# Side-chain replacements in a helical minibinder

Target, a gamma-butyrobetaine hydroxylase-like N-terminal domain-containing protein from Pseudomonadota: MIPENIILSENKKELTLEYGATKSVMSAEFLRVNSPSAEVKGHSPAQKKTVSGKRAVSINSIELVGNYAIKLIFDDGHATGIYTWQYLKELFNGKDKIWKEYITELRKKGLNRD

Starting binder, 84 residues: SEEQINRIQSAAGAAHRDPDAYSEELKEAARAYFSPELYRQFLRDYDRYLRELEAAGSSEEGDQAYADFLLSLFPLLDRQIALQ

Backbone model:
Amino acid sequence: MIPENIILSENKKELTLEYGATKSVMSAEFLRVNSPSAEVKGHSPAQKKTVSGKRAVSINSIELVGNYAIKLIFDDGHATGIYTWQYLKELFNGKDKIWKEYITELRKKGLNRD
Amino acid sequence: SEEQINRIQSAAGAAHRDPDAYSEELKEAARAYFSPELYRQFLRDYDRYLRELEAAGSSEEGDQAYADFLLSLFPLLDRQIALQ
Repeated sequence: MIPENIILSENKKELTLEYGATKSVMSAEFLRVNSPSAEVKGHSPAQKKTVSGKRAVSINSIELVGNYAIKLIFDDGHATGIYTWQYLKELFNGKDKIWKEYITELRKKGLNRD
Repeated sequence: SEEQINRIQSAAGAAHRDPDAYSEELKEAARAYFSPELYRQFLRDYDRYLRELEAAGSSEEGDQAYADFLLSLFPLLDRQIALQ
């Protein structure tokens, strides 16, 4: 489903997608750590790098990619993530579970959000 | 249909994260949706993407390969819609 509006908060740390009366709000940090990125030399998920230290990240800009996606450009220099409308929906629908798993993974690896 | 397009997009994202686990799911979704001609083009584009991903020396190169694949996929989706 294509959102009717895409709204970046004033401090650039929250992205809101509006679908009529329904809103999905996701933080820049959440979107950044779930960027659809491949791991270098990775043929398997076991080689996936856990992204950490992104508590303060913000979204510098948003580019439309055809009719099916956006590219998010973050203030940490990450600008390669293309988020389809379907992927954004999946992230929001699973937000609480995905975030909990991310925090657990950080603790297991001795990493943190700072 | 929108559901079929969503299935293809979801499977493409999963395959980018783990091609070994999800490439066949993506191909099945594409075969179910695309005309034979568009499916053959999808397969050529996907094979090119997999070679680029395998050759990637950085996550940025892998992400660029995925971006290029999506840019090839979106026109195929548009062309299939126009046939219907």

All structures and binding outcomes described here are computed, not measured.

The binder meets the target mainly through helices 1 and 4. On helix 4, A67, L70, F74, L77 and D78 cover a largely nonpolar patch formed by target V65, Y68, A69, I82 and T84, while binder D63 reaches the target's loop residues S37, A38 and T80. Helix 1 runs past target T84, Q86 and E90, and its H16 meets target A38. Each round alters the incumbent, the best binder so far, which is initially the starting design.

Round 1. D78→L is predicted to weaken binding. The aspartate, on helix 4, lies against target Y68 and hydrogen-bonds to it, whereas the leucine variant cannot be placed reliably. Leucine is similar in shape but has no polar side-chain atoms, so the missing bond is a likely cause. The starting design is kept.

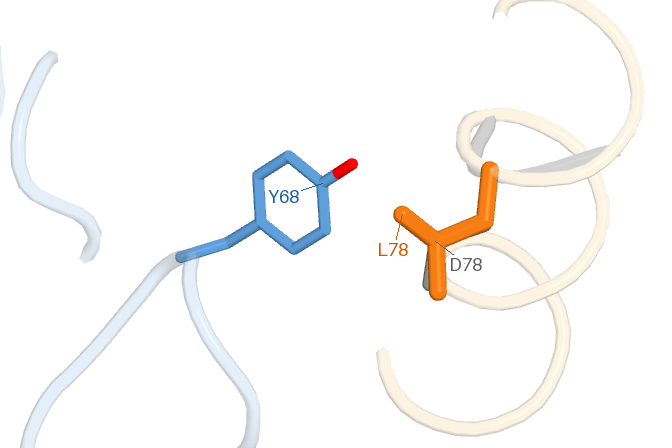
Binder D78→L beside target Y68, with the variant laid onto the earlier pose, the old side chain gray, the new one orange and the target blue. The close-ups each come from a single predicted structure, whose polar contacts are dashed; the text counts only contacts that most of the models share.

Round 2. When I5→A is modeled, the complex is strongly destabilized. I5, on helix 1, only grazes target Y68, yet the variant has no dependable pose. So light a contact does not explain the loss; isoleucine may instead support the binder's own packing. I5 stays.

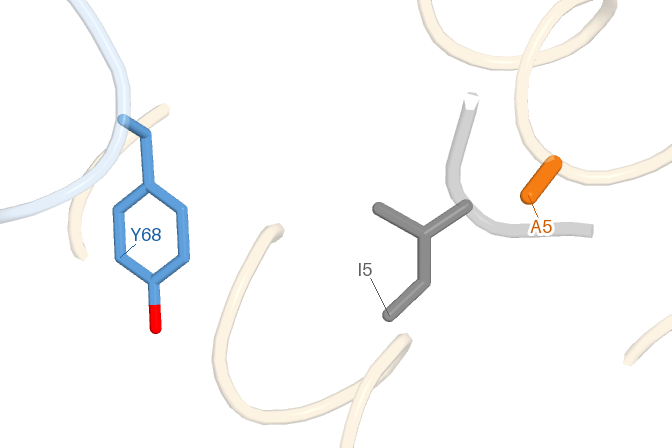
Binder I5→A, shown with target Y68.

Round 3. Prediction places R17→F + E54→H + Y66→L far below the incumbent. The original residues make only glancing contact with target Y87, H43 and P36, respectively, and the variant's placement is uncertain. Two charges and a phenol ring go at once, but the contacts single out no cause. The set is dropped.

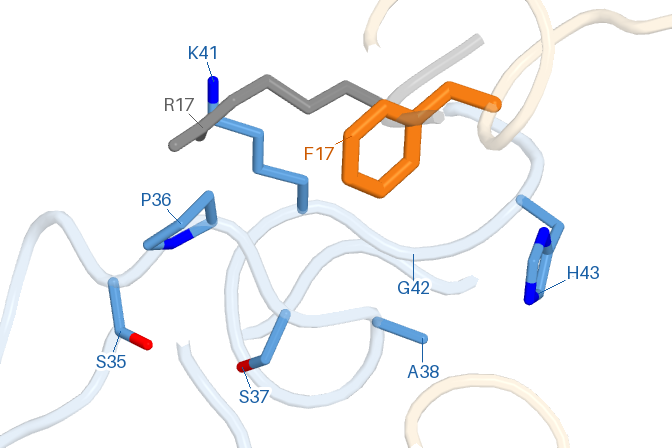
Binder R17→F near target S35 to A38 and K41 to H43.

Round 4. D18→M + L71→A + L77→V is expected to bind much more loosely than the incumbent. Beforehand, loop residue D18 rests on target P45, binder L71 brushes target V65, and binder L77 lies on target Y68. Afterward, no clear pose emerges. Shortening both leucines may thin the nonpolar face of helix 4, although the loop replacement could also matter. None is kept.

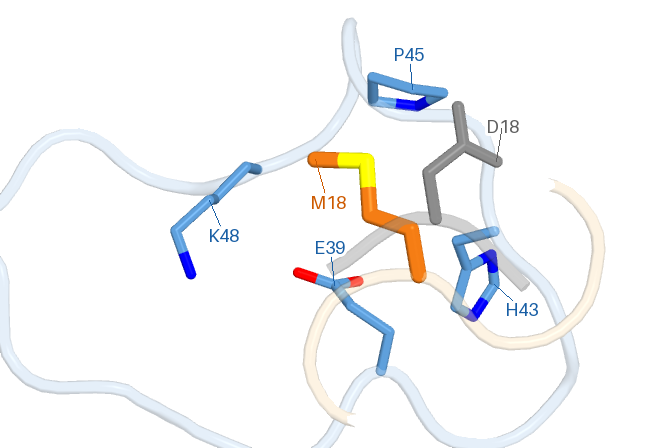
Binder D18→M with target E39, H43, P45 and K48.

Round 5. I5→Q + R17→I + Y66→V greatly weakens predicted binding. The replaced residues sit at the fringes of target Y68, Y87 and P36, respectively, and the variant docks unreliably. Each position also figures in an earlier loss, but such faint contacts leave the cause open. The incumbent stands.

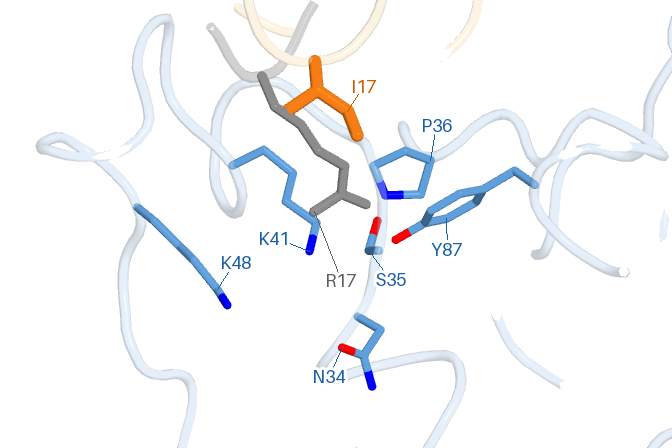
Binder R17→I with target N34, S35, P36, K41, K48 and Y87.

Round 6. With Q9→F, the modeled complex is greatly stabilized. Glutamine on helix 1 touches target T84 and Q86; phenylalanine keeps both and also reaches target Y68, plausibly extending the cover over the nonpolar patch. Elsewhere, binder F74 gains contact with target I82, binder E54 meets target K41, and binder D78 adds a backbone hydrogen bond to target Y68. Binder S10 loses its bond to target E90. This variant becomes the incumbent.

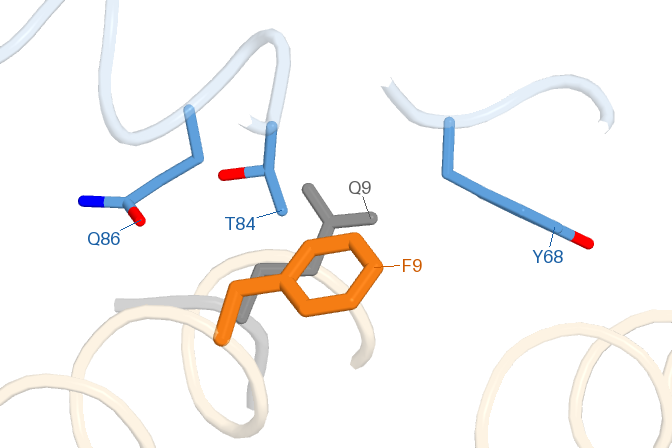
Binder Q9→F among target Y68, T84 and Q86.

Round 7. F9→I + L71→W + F74→Y ranks far below the incumbent in predicted binding. In the incumbent, F9 spans target Y68, T84 and Q86, binder L71 touches target I82, and binder F74 nestles among target V65, Y68, A69, I82 and T84. The variant has no trustworthy pose. An added hydroxyl and a bulky indole may crowd the patch, but their effects cannot be separated from the loss of F9. All are discarded.

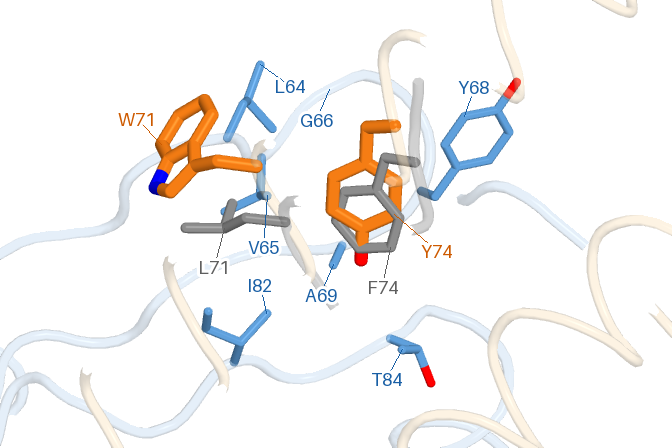
Binder F74→Y + L71→W with target V65, Y68, A69, I82 and T84.

Round 8. R17→L + L71→Q + L77→R is expected to bind on par with the incumbent. Binder L17 lies against target P36 and K41, where arginine only skims target E39. Binder Q71 gives up the contact with target I82, and binder R77 hydrogen-bonds to target Y68 in place of leucine's packing. Gains and losses may cancel, though the binder also adopts a different pose, which clouds the comparison. The incumbent is retained.

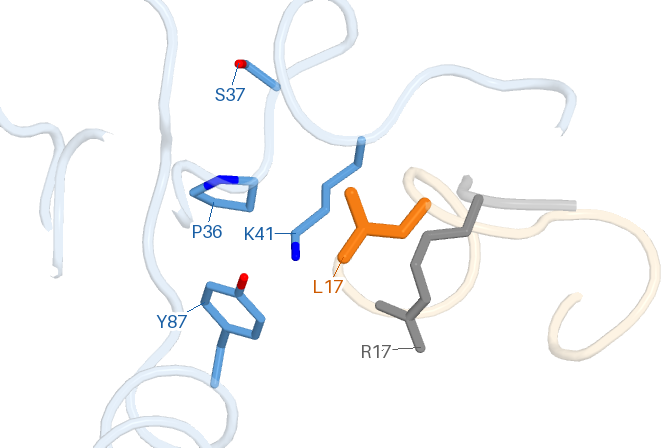
Binder R17→L with target P36, S37, K41 and Y87.

Round 9. F9→G sharply weakens predicted binding. Glycine keeps none of the ring's contacts with target Y68, T84 and Q86. Binder E54 leaves target K41 and binder D78 loses its backbone bond to target Y68, although binder S10 regains target E90. The vacated space and glycine's poor helix propensity probably both contribute. F9 stays.

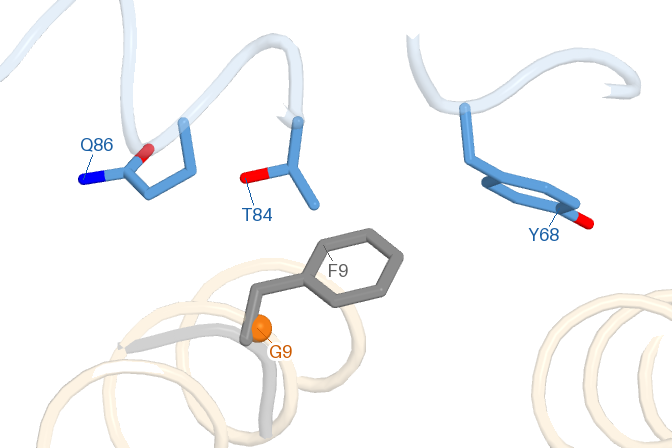
Binder F9→G facing target Y68, T84 and Q86.

Round 10. When D63→L is modeled, the complex is destabilized. Leucine, on helix 4, touches target S37 and A38 but cannot reproduce aspartate's hydrogen bond to the A38 backbone. Binder H16 also loses its hold on those two residues, while binder S10 recovers its bond to target E90. The loop's exposed polar groups appear to prefer a hydrogen-bonding partner, and the replacement is dropped.

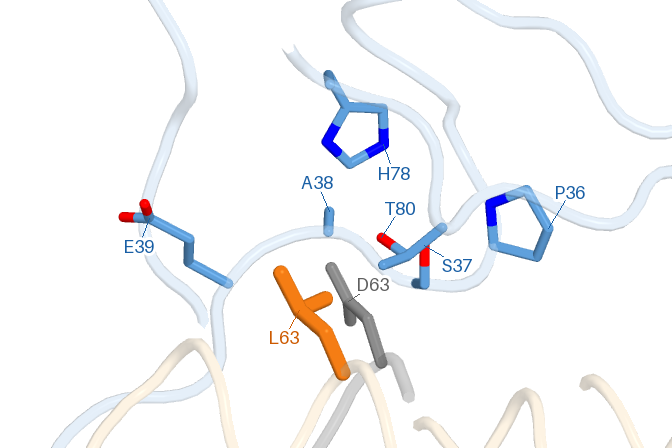
Binder D63→L with target P36 to E39, H78 and T80.

Round 11. The calculation puts S10→P + L71→I + I81→L far below the incumbent. Binder S10 and I81 scarcely reach target Q86 and Y68, respectively, while binder L71 rests on target I82. No convincing pose remains. Proline lacks the amide hydrogen a helix needs, so distortion of helix 1 is a reasonable suspect, though it is not tested alone. Nothing carries forward.

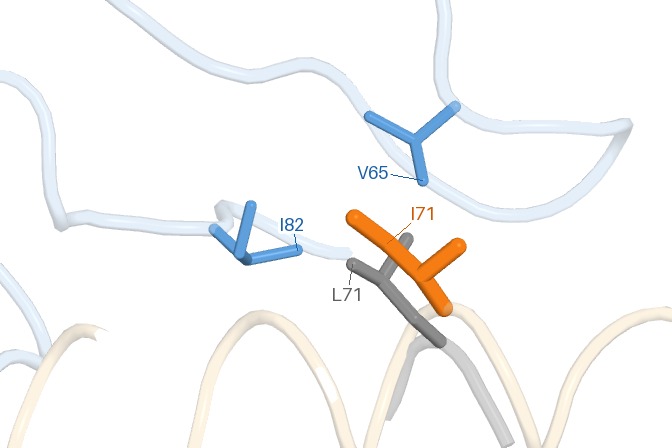
Binder L71→I beside target V65 and I82.

Round 12. N6→D + A32→G + D63→E is predicted to bind more tightly than the incumbent. Binder D6 keeps the contact with target Q86, and position 32, on helix 2, has no lasting target contact either way. The longer E63 trades aspartate's bond to the target A38 backbone for one to target S37. Binder A67 and L71 lose target I82, and binder E54 loses target K41. Glutamate's reach may suit the loop, but no single replacement can be credited. All three enter the incumbent.

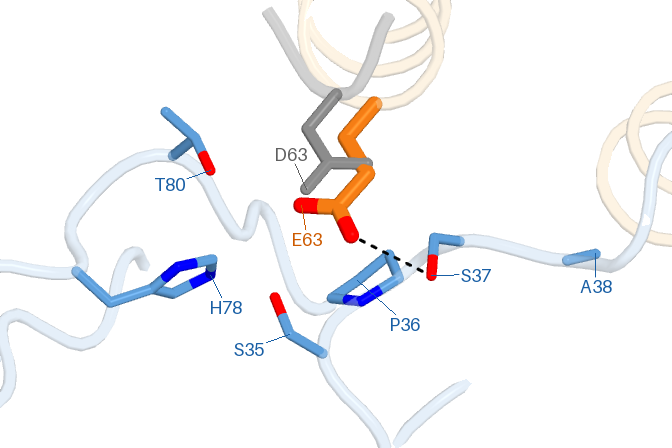
Binder D63→E with target S35 to A38, H78 and T80.

Round 13. D78→L, now made in the updated incumbent, greatly weakens predicted binding. Here aspartate engages target Y68 through packing and through both side-chain and backbone hydrogen bonding. Leucine again leaves the pose unresolved. The same direction of change in two backgrounds suggests that this tyrosine needs a polar partner at binder position 78. D78 is retained.

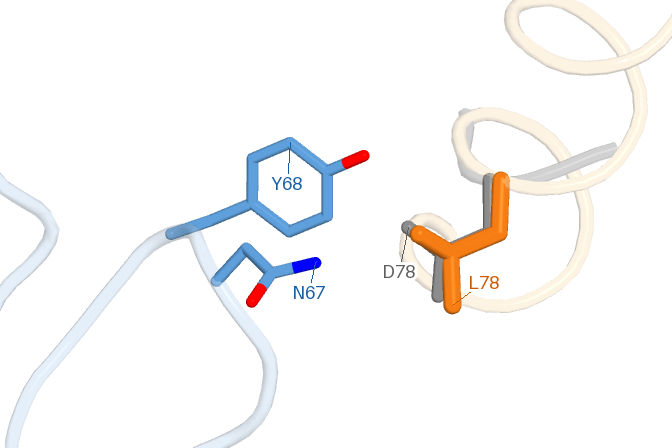
Binder D78→L with target N67 and Y68, the variant laid onto the earlier pose.

Round 14. Modeling D6→M + F9→D + F74→I severely destabilizes the complex. The replaced residues cover target Q86 and much of the patch around target Y68, and the variant cannot be positioned with confidence. A carboxylate at position 9 may be costly to bury, and isoleucine may fill less of the space held by F74, but neither effect is isolated. The set is rejected.

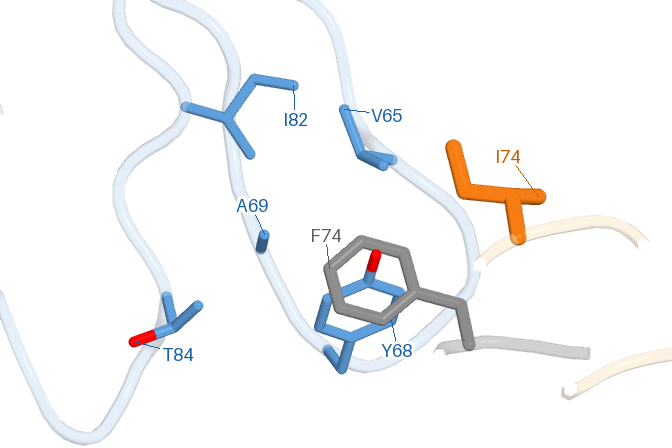
Binder F74→I among target V65, Y68, A69, I82 and T84.

Round 15. Prediction places F9→T level with the incumbent. Threonine keeps target T84 but not Y68 or Q86, and binder F74 loses target I82. In apparent compensation, binder I5 settles against target Y68, and binder S10 touches target Q86 and hydrogen-bonds to target E90. A ring at position 9 thus seems dispensable in this background when neighbors take over its contacts. F9 is kept.

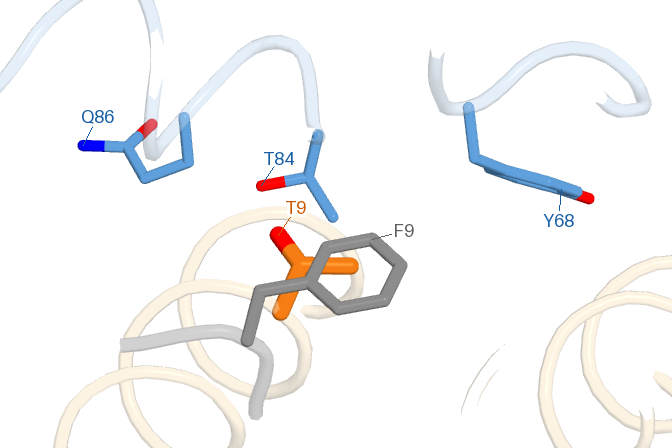
Binder F9→T with target Y68, T84 and Q86.

Round 16. S59→Q + E63→L + Y66→I is expected to bind far more loosely than the incumbent. Along helix 4, S59 hovers near target P45, A46, Q47 and K49, binder E63 bonds to target S37, and binder Y66 lies on target P36. The variant finds no reliable pose. The result agrees with the cost of leucine in round 10, although the other replacements may add to it. None is adopted.

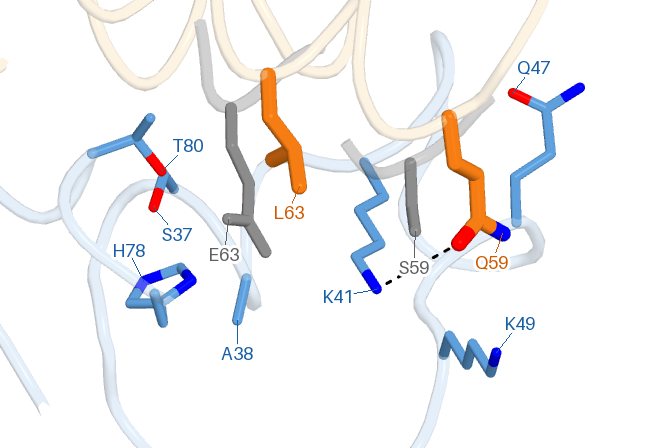
Binder E63→L + S59→Q with target S37, A38, Q47, K49 and T80.

Round 17. H16→F + R17→G + F74→W is predicted to weaken binding greatly. Binder H16 rests on target S37 and A38, binder R17 skirts target E39 to K41 and E90, and binder F74 occupies the nonpolar patch. The variant's pose is uncertain. Tryptophan may be too large, glycine may loosen helix 1, and phenylalanine lacks histidine's polarity; this round cannot distinguish among these. The incumbent stands.

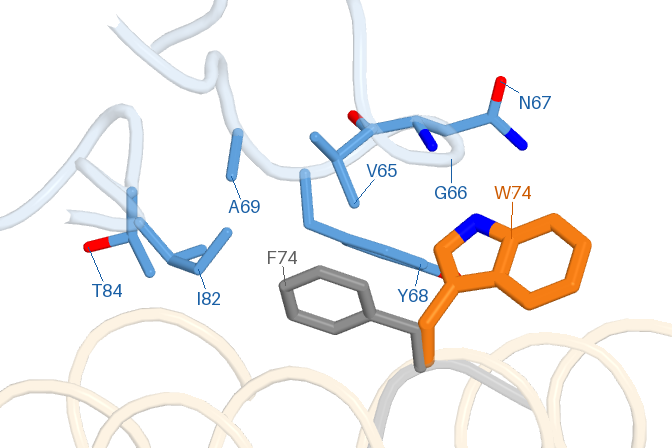
Binder F74→W with target V65 to A69, I82 and T84, the variant laid onto the earlier pose.

Round 18. When G13→F + D20→E + S59→D is modeled, the complex is stabilized. On helix 1, F13 reaches target P36 and Y87, where glycine makes no lasting contact. Binder D59 turns a marginal contact with target K49 into a salt bridge, though it lies near the like charge of target E39. Binder position 20 stays out of contact. Binder R17, E63 and Y66 gain packing with target V40, T80 and S37, respectively, while binder F9 loses target Q86 and binder H16 loses target A38. The new ring and the charge pair are both plausible contributors, and all three replacements carry forward.

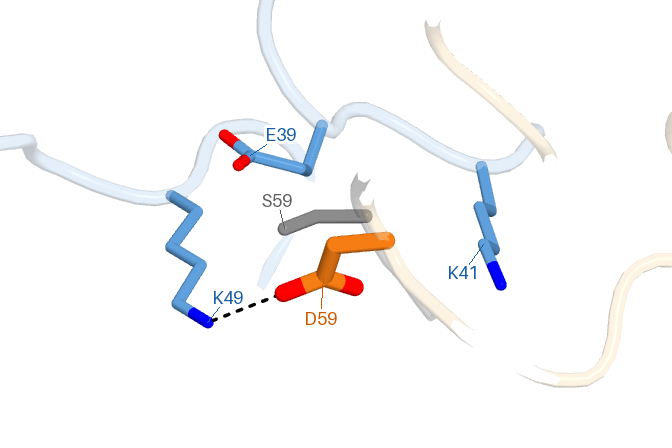
Binder S59→D with target E39, K41 and K49, the old binder laid onto the new pose.

Round 19. F13→Y + Y66→F + P75→D ranks level with the incumbent in predicted binding. Binder Y13 keeps target P36 and Y87, adds target T84, and hydrogen-bonds to the backbone of target I82 and T84. However, binder F66 loses target S37 and only grazes target P36, and binder R17 leaves target V40. Position 75 makes no sustained contact either way. The new bonds may be offset by lost packing, and the incumbent is kept.

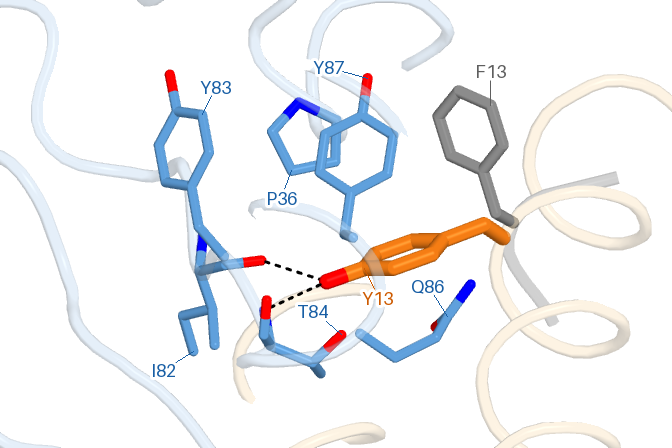
Binder F13→Y with target P36, I82, T84 and Y87.

The best design comes from round 18. It carries N6→D + Q9→F + G13→F + D20→E + A32→G + S59→D + D63→E, has a confidently modeled interface, and is predicted to bind far better than the starting design.

Final binder: SEEQIDRIFSAAFAAHRDPEAYSEELKEAARGYFSPELYRQFLRDYDRYLRELEAAGSDEEGEQAYADFLLSLFPLLDRQIALQ

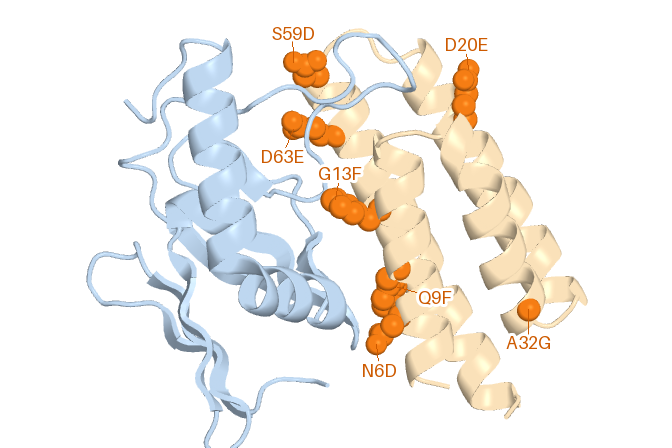
The whole final complex, with the target pale blue, the binder pale orange and side chains that differ from the start as orange spheres.

The predictions favor a nonpolar center with polar partners at its edges. Binder F74 covers target V65, Y68, A69, I82 and T84, flanked by binder L70, L71 and L77. Phenylalanine at position 9 gives the only gain traced to a single replacement, although threonine matches it in a later background. A ring at position 13, either phenylalanine or tyrosine, appears to suit target P36 and Y87.

At the edges, the favored design has aspartate at 78 to hydrogen-bond with target Y68, an acidic side chain at 63 beside target S37 and T80, and aspartate at 59 facing target K49. Binder H16, R17 and Y66 line the target loop from P36 to V40. The support for F13, D59 and glutamate over aspartate at 63 comes only from combined replacements.

The predictions disfavor leucine at 63 or 78, glycine at 9 and alanine at 5, each tested alone. Less certainly, because other replacements accompany them, they also argue against replacing F74, exchanging the ring at 66 for an aliphatic side chain, and placing proline within helix 1.